Designing a minibinder for the UPF0122 protein CVU85_08850

The target is CVU85_08850, a UPF0122 protein from Bacillota. The site is a mostly helical surface, formed by stretches that lie well apart in the sequence.

The target sequence, which may be one domain of the protein: MICGPLTKTAIYTACLKVKNMFDKTRLMNDLLDWYEELLTQHQREVMHMYYHDDYSLREIAEILNISHNAVFDIVKRVEKMLTAFEEKVGALDFYQKNQQMISDLNALNDARVHAIIDTFEKNTKGEKK

The starting binder, 63 residues long: ELYIVLANGKLIDFSEFKELAREVQDEDGDGDEEISDDAIEKLFEKIFKRLKSSMARYFFFYN

Structure prediction before any mutation:
Amino acid sequence: MICGPLTKTAIYTACLKVKNMFDKTRLMNDLLDWYEELLTQHQREVMHMYYHDDYSLREIAEILNISHNAVFDIVKRVEKMLTAFEEKVGALDFYQKNQQMISDLNALNDARVHAIIDTFEKNTKGEKK
Amino acid sequence: ELYIVLANGKLIDFSEFKELAREVQDEDGDGDEEISDDAIEKLFEKIFKRLKSSMARYFFFYN
Repeated sequence: MICGPLTKTAIYTACLKVKNMFDKTRLMNDLLDWYEELLTQHQREVMHMYYHDDYSLREIAEILNISHNAVFDIVKRVEKMLTAFEEKVGALDFYQKNQQMISDLNALNDARVHAIIDTFEKNTKGEKK
Repeated sequence: ELYIVLANGKLIDFSEFKELAREVQDEDGDGDEEISDDAIEKLFEKIFKRLKSSMARYFFFYN
């Protein structure tokens, strides 16, 4: 970032907007992977085209021979349904937290256990009671 | 009887899970085709399996 303050702010805002788009797409694909059984065949087809295959709403409408508004309504209804279901069940969140915890413990075991042991050995005089 | 552990620590069985799934689907109120109980049961079993596998990996790693 080598632009002036106003340009820096505009670039930062654009970067946050792009990051939020990727976060939503990643989230929706995760929710689809976890909860697609909640969808009808038609809903699943639309959502896979939109989120997995990167089709536009207009392209989906043309392929399925339905209106753009019908595709938009399907996408929004399914997004709301999946988000609401995750809010109630939270299985994706629980799974992700478990995976993060395992990752953190692995990193600690490789690096921090050794450092803790070294610190502990330095202070052995005060340890025994 | 199978249970799923939610992120908030609650345990729910299939009956409670089915109620949640139906509640979310009823929101749009259209007369469109409902998802079968079989599909909801498959979803419950899929979630149970994935969460159990995650927990088993945790216990295996630290045993």

All structures here are computed, and every gain, loss or neutral effect is likewise an estimate, not a measurement. Each mutant is made from and compared with the working design, the best one so far. Residues belong to the binder unless labelled as the target's.

When Gln25Ser+Arg50Glu+Arg57Glu is introduced into the starting design, predicted binding is greatly weakened. Arg50, on the second helix, forms a salt bridge with target Asp33, hydrogen-bonds to its backbone and lies against target Trp34. Glutamate keeps only the tryptophan contact and brings negative charge to an acidic patch. Ser25 also loses a hydrogen bond to the backbone of target Leu38, so the blame may be shared.

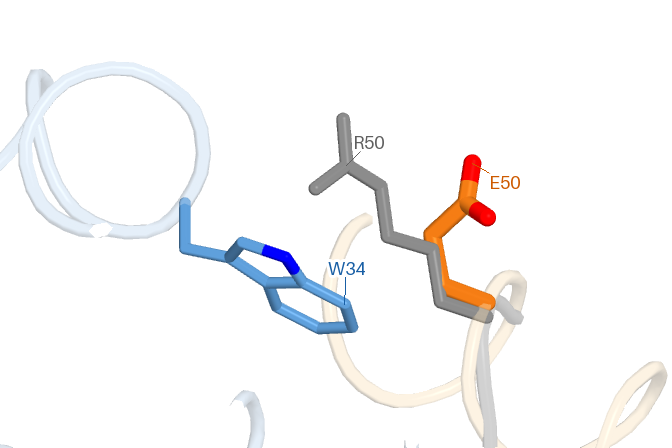
Arg50Glu beside target Trp34, with the old binder laid onto the new pose, the old side chain gray, the new one orange and the target blue. Dashes in these pictures mark polar contacts in a single prediction; some don't hold up in repeat predictions, and the text doesn't count them.

As a variant of the working design, Leu6Ile+Ile35Met+Ala39Glu is predicted to be a weaker binder. Position 6, on the strand, leaves target Val89, while loop position 35 trades target Thr40 for target Glu37. Ala39 only grazes that glutamate, and Glu39 finds no steady partner, possibly because the like charges repel.

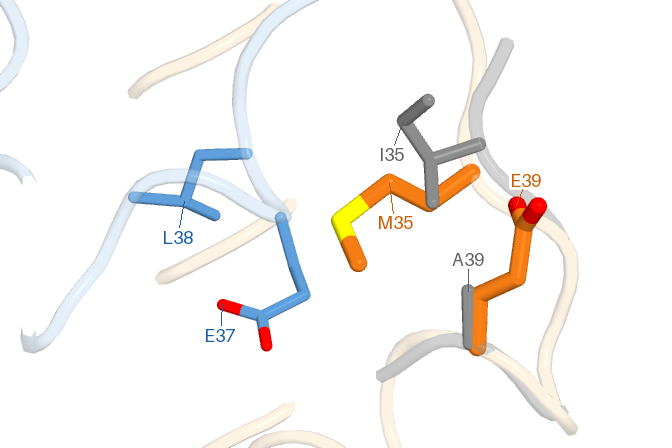
Ile35Met and Ala39Glu near target Glu37 and Leu38, with the old binder laid onto the new pose.

With Leu43Arg+Arg50Glu, computed binding comes out far weaker than for the working design. The mutant cannot be placed reliably, so only the old contacts offer clues. Leu43, on the second helix, nestles among target Tyr35, Glu37, Leu38 and Phe85, a largely hydrophobic pocket that probably resists a charge. The arginine that pairs with target Asp33 is gone too.

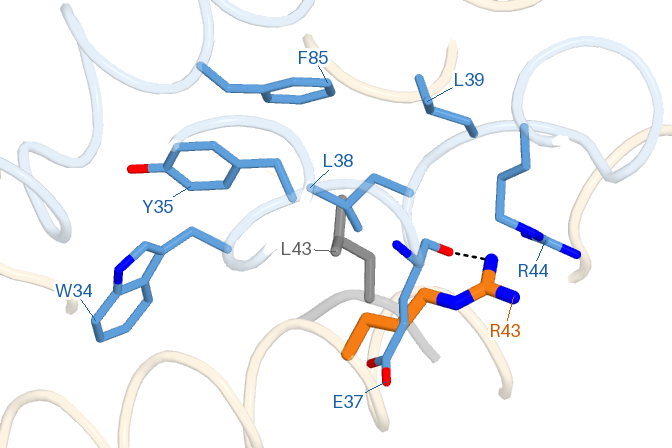
Leu43Arg among target Tyr35, Glu37, Leu38 and Phe85.

After Gln25Leu+Arg50Pro, the binder is expected to bind much more loosely. Leu25 cannot make glutamine's hydrogen bond, and Pro50 has no lasting contact with the target. Proline also lacks the backbone NH that a helix relies on. The pose shifts, and the salt bridges from Glu23 to target Lys88 and from Asp30 to target Arg77 disappear.

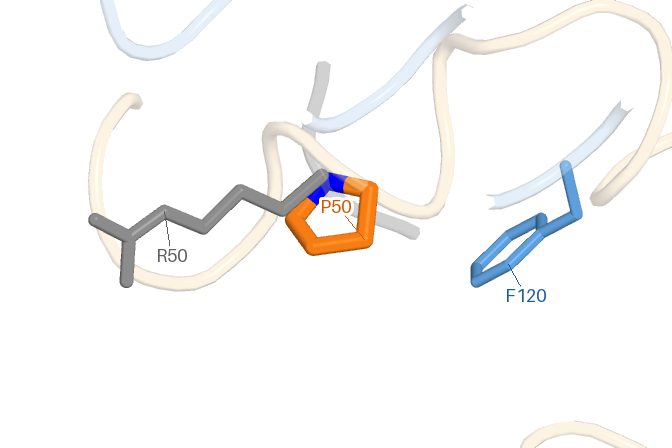
Arg50Pro and target Phe120, with the old binder laid onto the new pose.

When Ile47Leu+Arg57Leu is introduced, predicted binding improves, and this becomes the working design. Both positions lie on the second helix. Arg57 merely brushes target Gln99, whereas Leu57 settles against target Met101, Ile102 and Phe120, a greasy patch suited to leucine. Position 47 keeps target Trp34 and Tyr35 and adds target Ala91, and Ser54 gains a hydrogen bond to target Asn98. Either substitution could be responsible.

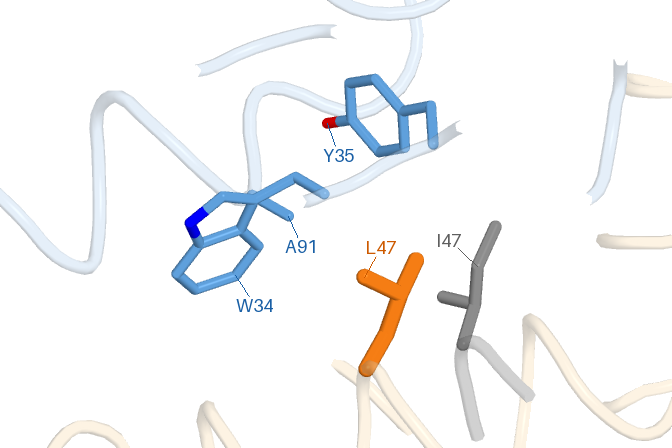
Ile47Leu with target Trp34, Tyr35 and Ala91.

As a variant of this new working design, Leu6Ile+Ile35Met is predicted to be about equally effective and is not kept. The two positions still touch target Val89 and Leu38, respectively, and Ala7 gains a backbone hydrogen bond with target Lys88. This casts suspicion on Ala39Glu in the earlier triple mutant, although the background differs.

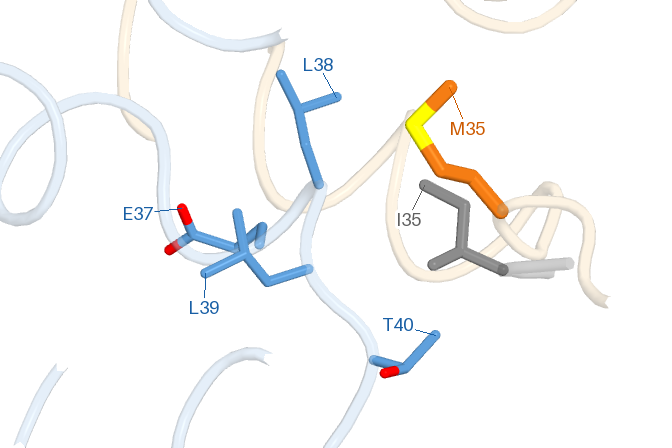
Ile35Met beside target Glu37, Leu38, Leu39 and Thr40.

With Phe17Met+Ala21Tyr+Arg50Ile, modelled binding comes out far weaker, and no trustworthy pose emerges. In the working design, Phe17 on the first helix rests on target Phe85, with Ala21 close by. A tyrosine may crowd that spot, and isoleucine cannot reproduce the polar bonds of Arg50, but these explanations are tentative.

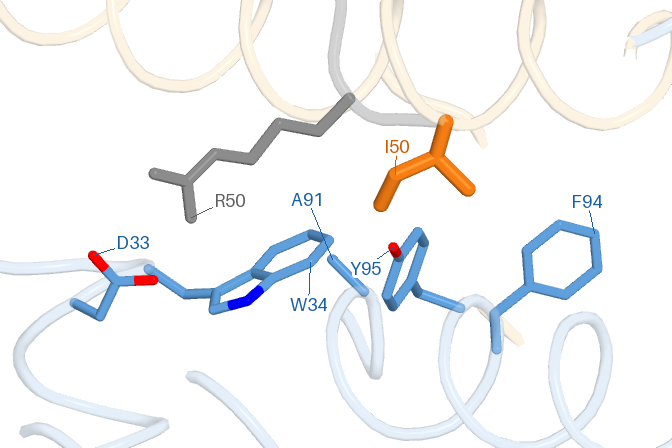
Arg50Ile near target Asp33, Trp34 and Tyr95, with the mutant laid onto the earlier design's pose.

After Gln25Leu+Asp28Phe+Phe60Tyr, the binder is expected to bind tighter, and all three substitutions are carried forward. Asp28, on the first helix, hardly reaches target Arg77, but Phe28 spreads over target Lys80, Met81 and Ala84. Leu25 replaces a hydrogen bond with packing against target Leu38, and position 60 stays on target Ile116 and Phe120. The added nonpolar contact plausibly explains the gain.

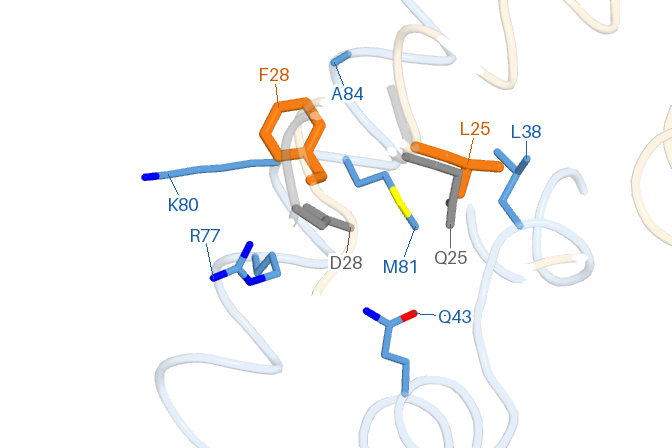
Asp28Phe and Gln25Leu with target Leu38, Arg77, Lys80, Met81 and Ala84.

When Val5Leu+Leu6Ile is introduced, predicted binding improves, giving a new working design. The two strand residues keep their respective partners, target Phe94 and Val89, and Ala7 gains the backbone hydrogen bond with target Lys88. That bond also appears in the neutral Leu6Ile+Ile35Met mutant, so a better fit of the larger Leu5 may contribute.

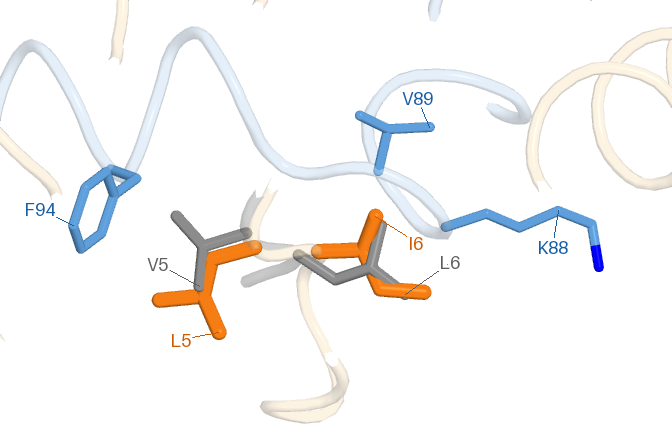
Val5Leu and Leu6Ile beside target Lys88, Val89 and Phe94.

As a variant of the working design, Arg50Pro+Tyr58His is a weaker binder in the prediction. Pro50 touches target Trp34 and Tyr95 but gives up the bonds to target Asp33, and it may strain the helix. His58 stays on target Phe94 as the tyrosine does, while Ser54 loses its hydrogen bond to target Asn98.

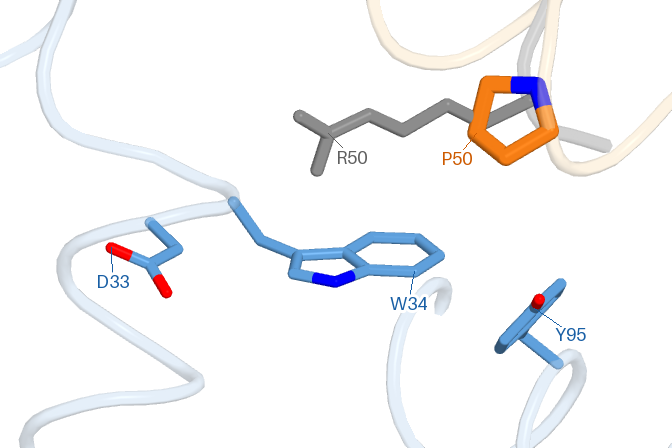
Arg50Pro with target Asp33, Trp34 and Tyr95.

With Phe28Tyr+Leu57Phe, computed binding comes out about equal, and the working design stands. Tyr28 covers the same target residues as phenylalanine, suggesting room for a hydroxyl. Phe57 holds on to target Met101 and Phe120 but not Ile102, and a little packing is lost nearby at no evident net cost.

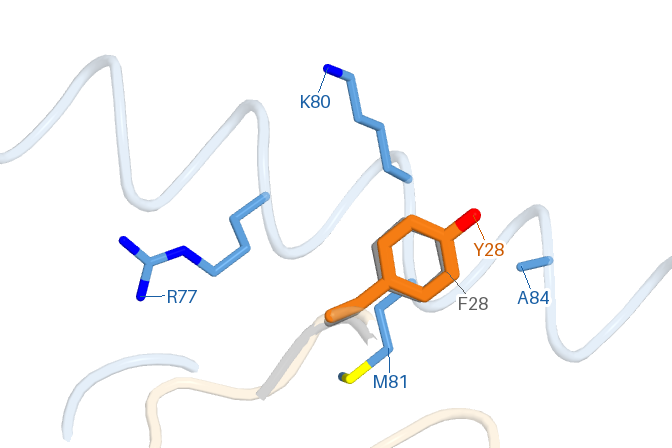
Phe28Tyr against target Arg77, Lys80, Met81 and Ala84.

After Leu5Phe+Ile6Thr+Ser54Val, the binder is expected to bind more loosely. Valine adds contact with target Tyr95 but has no hydroxyl to offer target Asn98. The strand keeps its side-chain partners, yet Ala7 loses its backbone bond to target Lys88. The missing hydrogen bonds may outweigh the extra packing.

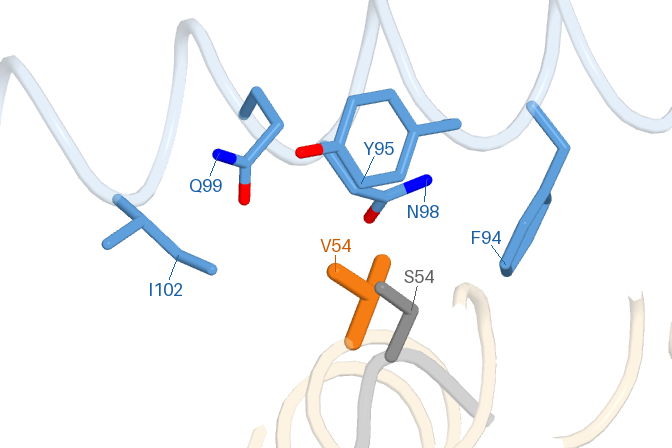
Ser54Val among target Phe94, Tyr95 and Asn98.

When Ser15Glu+Lys49Glu is introduced, predicted binding is essentially unchanged, and the pair is not adopted. Neither position, one on each helix, engages the target steadily before or after, which is probably why the added negative charge is tolerated.

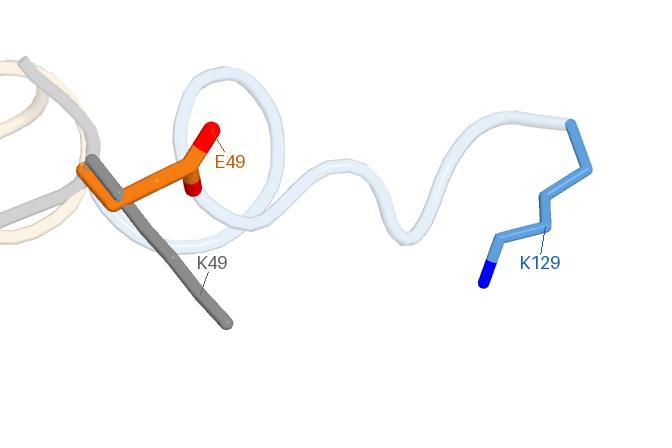
Lys49Glu shown with target Lys129.

As a variant of the working design, Ala39Ile+Leu57Gly is predicted to be a weaker binder. Ile39 gains contact with target Glu37, but Gly57 has no side chain to lay on target Met101, Ile102 and Phe120. That loss, along with glycine's tendency to loosen helices, is the likelier cause.

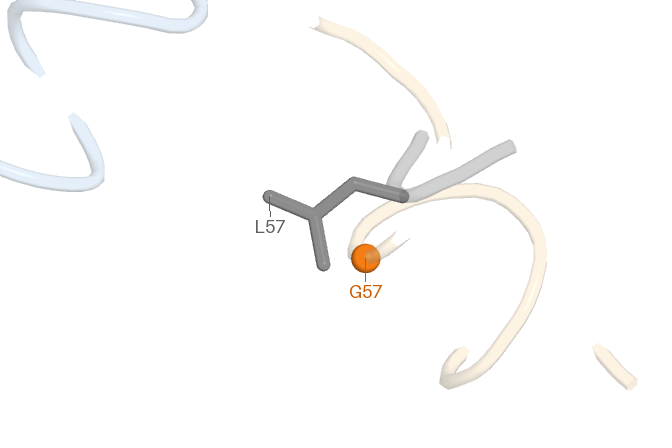
Leu57Gly, with the old binder laid onto the new pose and no target residue near enough to draw.

With Leu43Lys+Ser54Ala+Tyr60Phe, modelled binding comes out far weaker. Lys43 forms a salt bridge with target Glu37 and a hydrogen bond to the backbone of target Trp34, but abandons target Tyr35 and Phe85. Phe17 and Ala21 also come off target Phe85. Since positions 54 and 60 keep their partners, the new polar bonds at 43 seem a poor trade for hydrophobic packing.

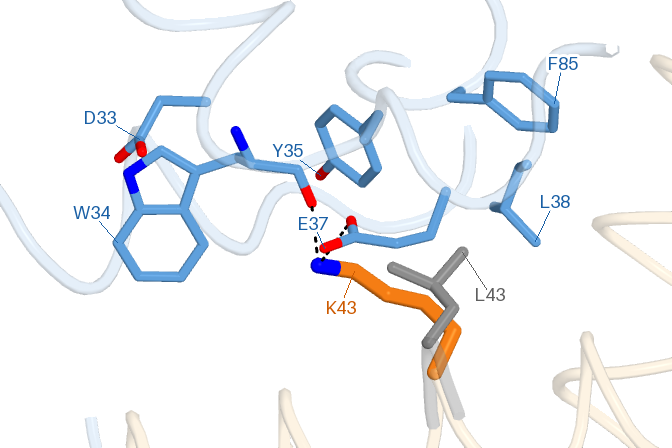
Leu43Lys among target Trp34, Tyr35, Glu37, Leu38 and Phe85.

After Lys49Arg+Arg50Leu+Met55Ala, the binder is expected to bind much more loosely. Leu50 lies against target Trp34, Phe94 and Tyr95 but cannot pair with target Asp33. Ala55 falls short of target Phe94, which methionine reaches, and position 49 still has no steady partner. The losses at 50 and 55 may both count.

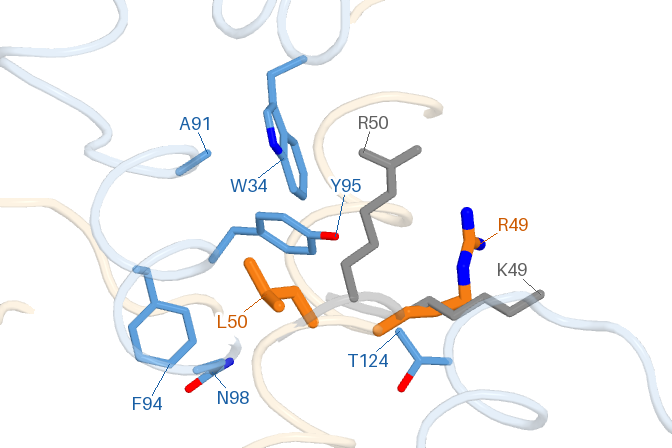
Arg50Leu and Lys49Arg with target Trp34, Phe94 and Tyr95, the old binder laid onto the new pose.

When Phe28Tyr+Tyr60Phe is introduced, predicted binding stays about the same, and the working design is retained. Tyr28 again matches the contacts of phenylalanine, while Phe60 keeps target Phe120 and lets go of target Ile116. Either ring appears acceptable at both positions.

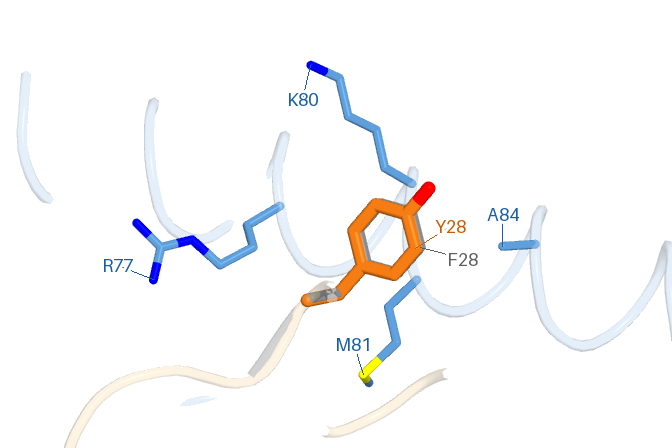
Phe28Tyr beside target Arg77, Lys80, Met81 and Ala84.

The best design overall therefore carries Val5Leu+Leu6Ile+Gln25Leu+Asp28Phe+Ile47Leu+Arg57Leu+Phe60Tyr. It is predicted to bind far better than the start, and its interface is modelled with confidence.

Its sequence is: ELYILIANGKLIDFSEFKELAREVLDEFGDGDEEISDDAIEKLFEKLFKRLKSSMALYFYFYN

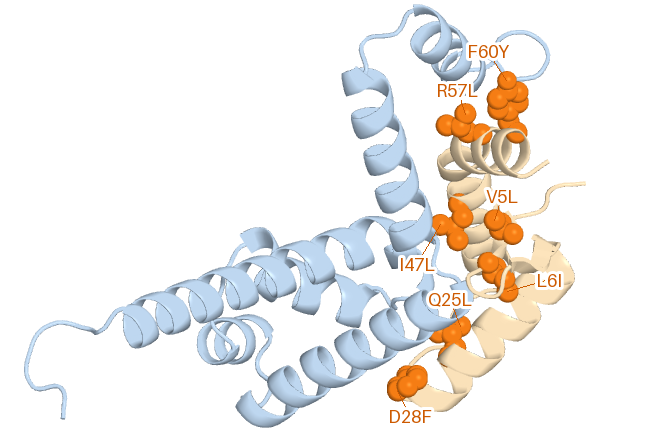
The final complex, with the target pale blue, the binder pale orange and side chains that differ from the start as orange spheres.

The predictions favor broad hydrophobic coverage of this target, secured by a few polar bonds. On the binder's second helix, that means leucines at 43 and 47 against the aromatic patch around target Tyr35, a large nonpolar residue at 57 for target Met101 and Phe120, and an aromatic ring at 60. Lys46 and Arg50 complement target Glu37 and Asp33, Ser54 hydrogen-bonds to target Asn98, and Met55 rests on target Phe94.

On the first helix, the favored design has Phe17 on target Phe85, Leu25 on target Leu38, and a ring at 28 over target Met81, where phenylalanine and tyrosine both seem to serve. On the strand, Leu5 and Ile6 meet target Phe94 and Val89.

The predictions argue against a charge at 43, glycine at 57 and, more tentatively, an acid at 39. They also argue for keeping Arg50: it is never changed alone, but every mutant that replaces it has weaker computed binding. Extra charge appears best placed at positions such as 15 and 49, which make no steady contact with the target.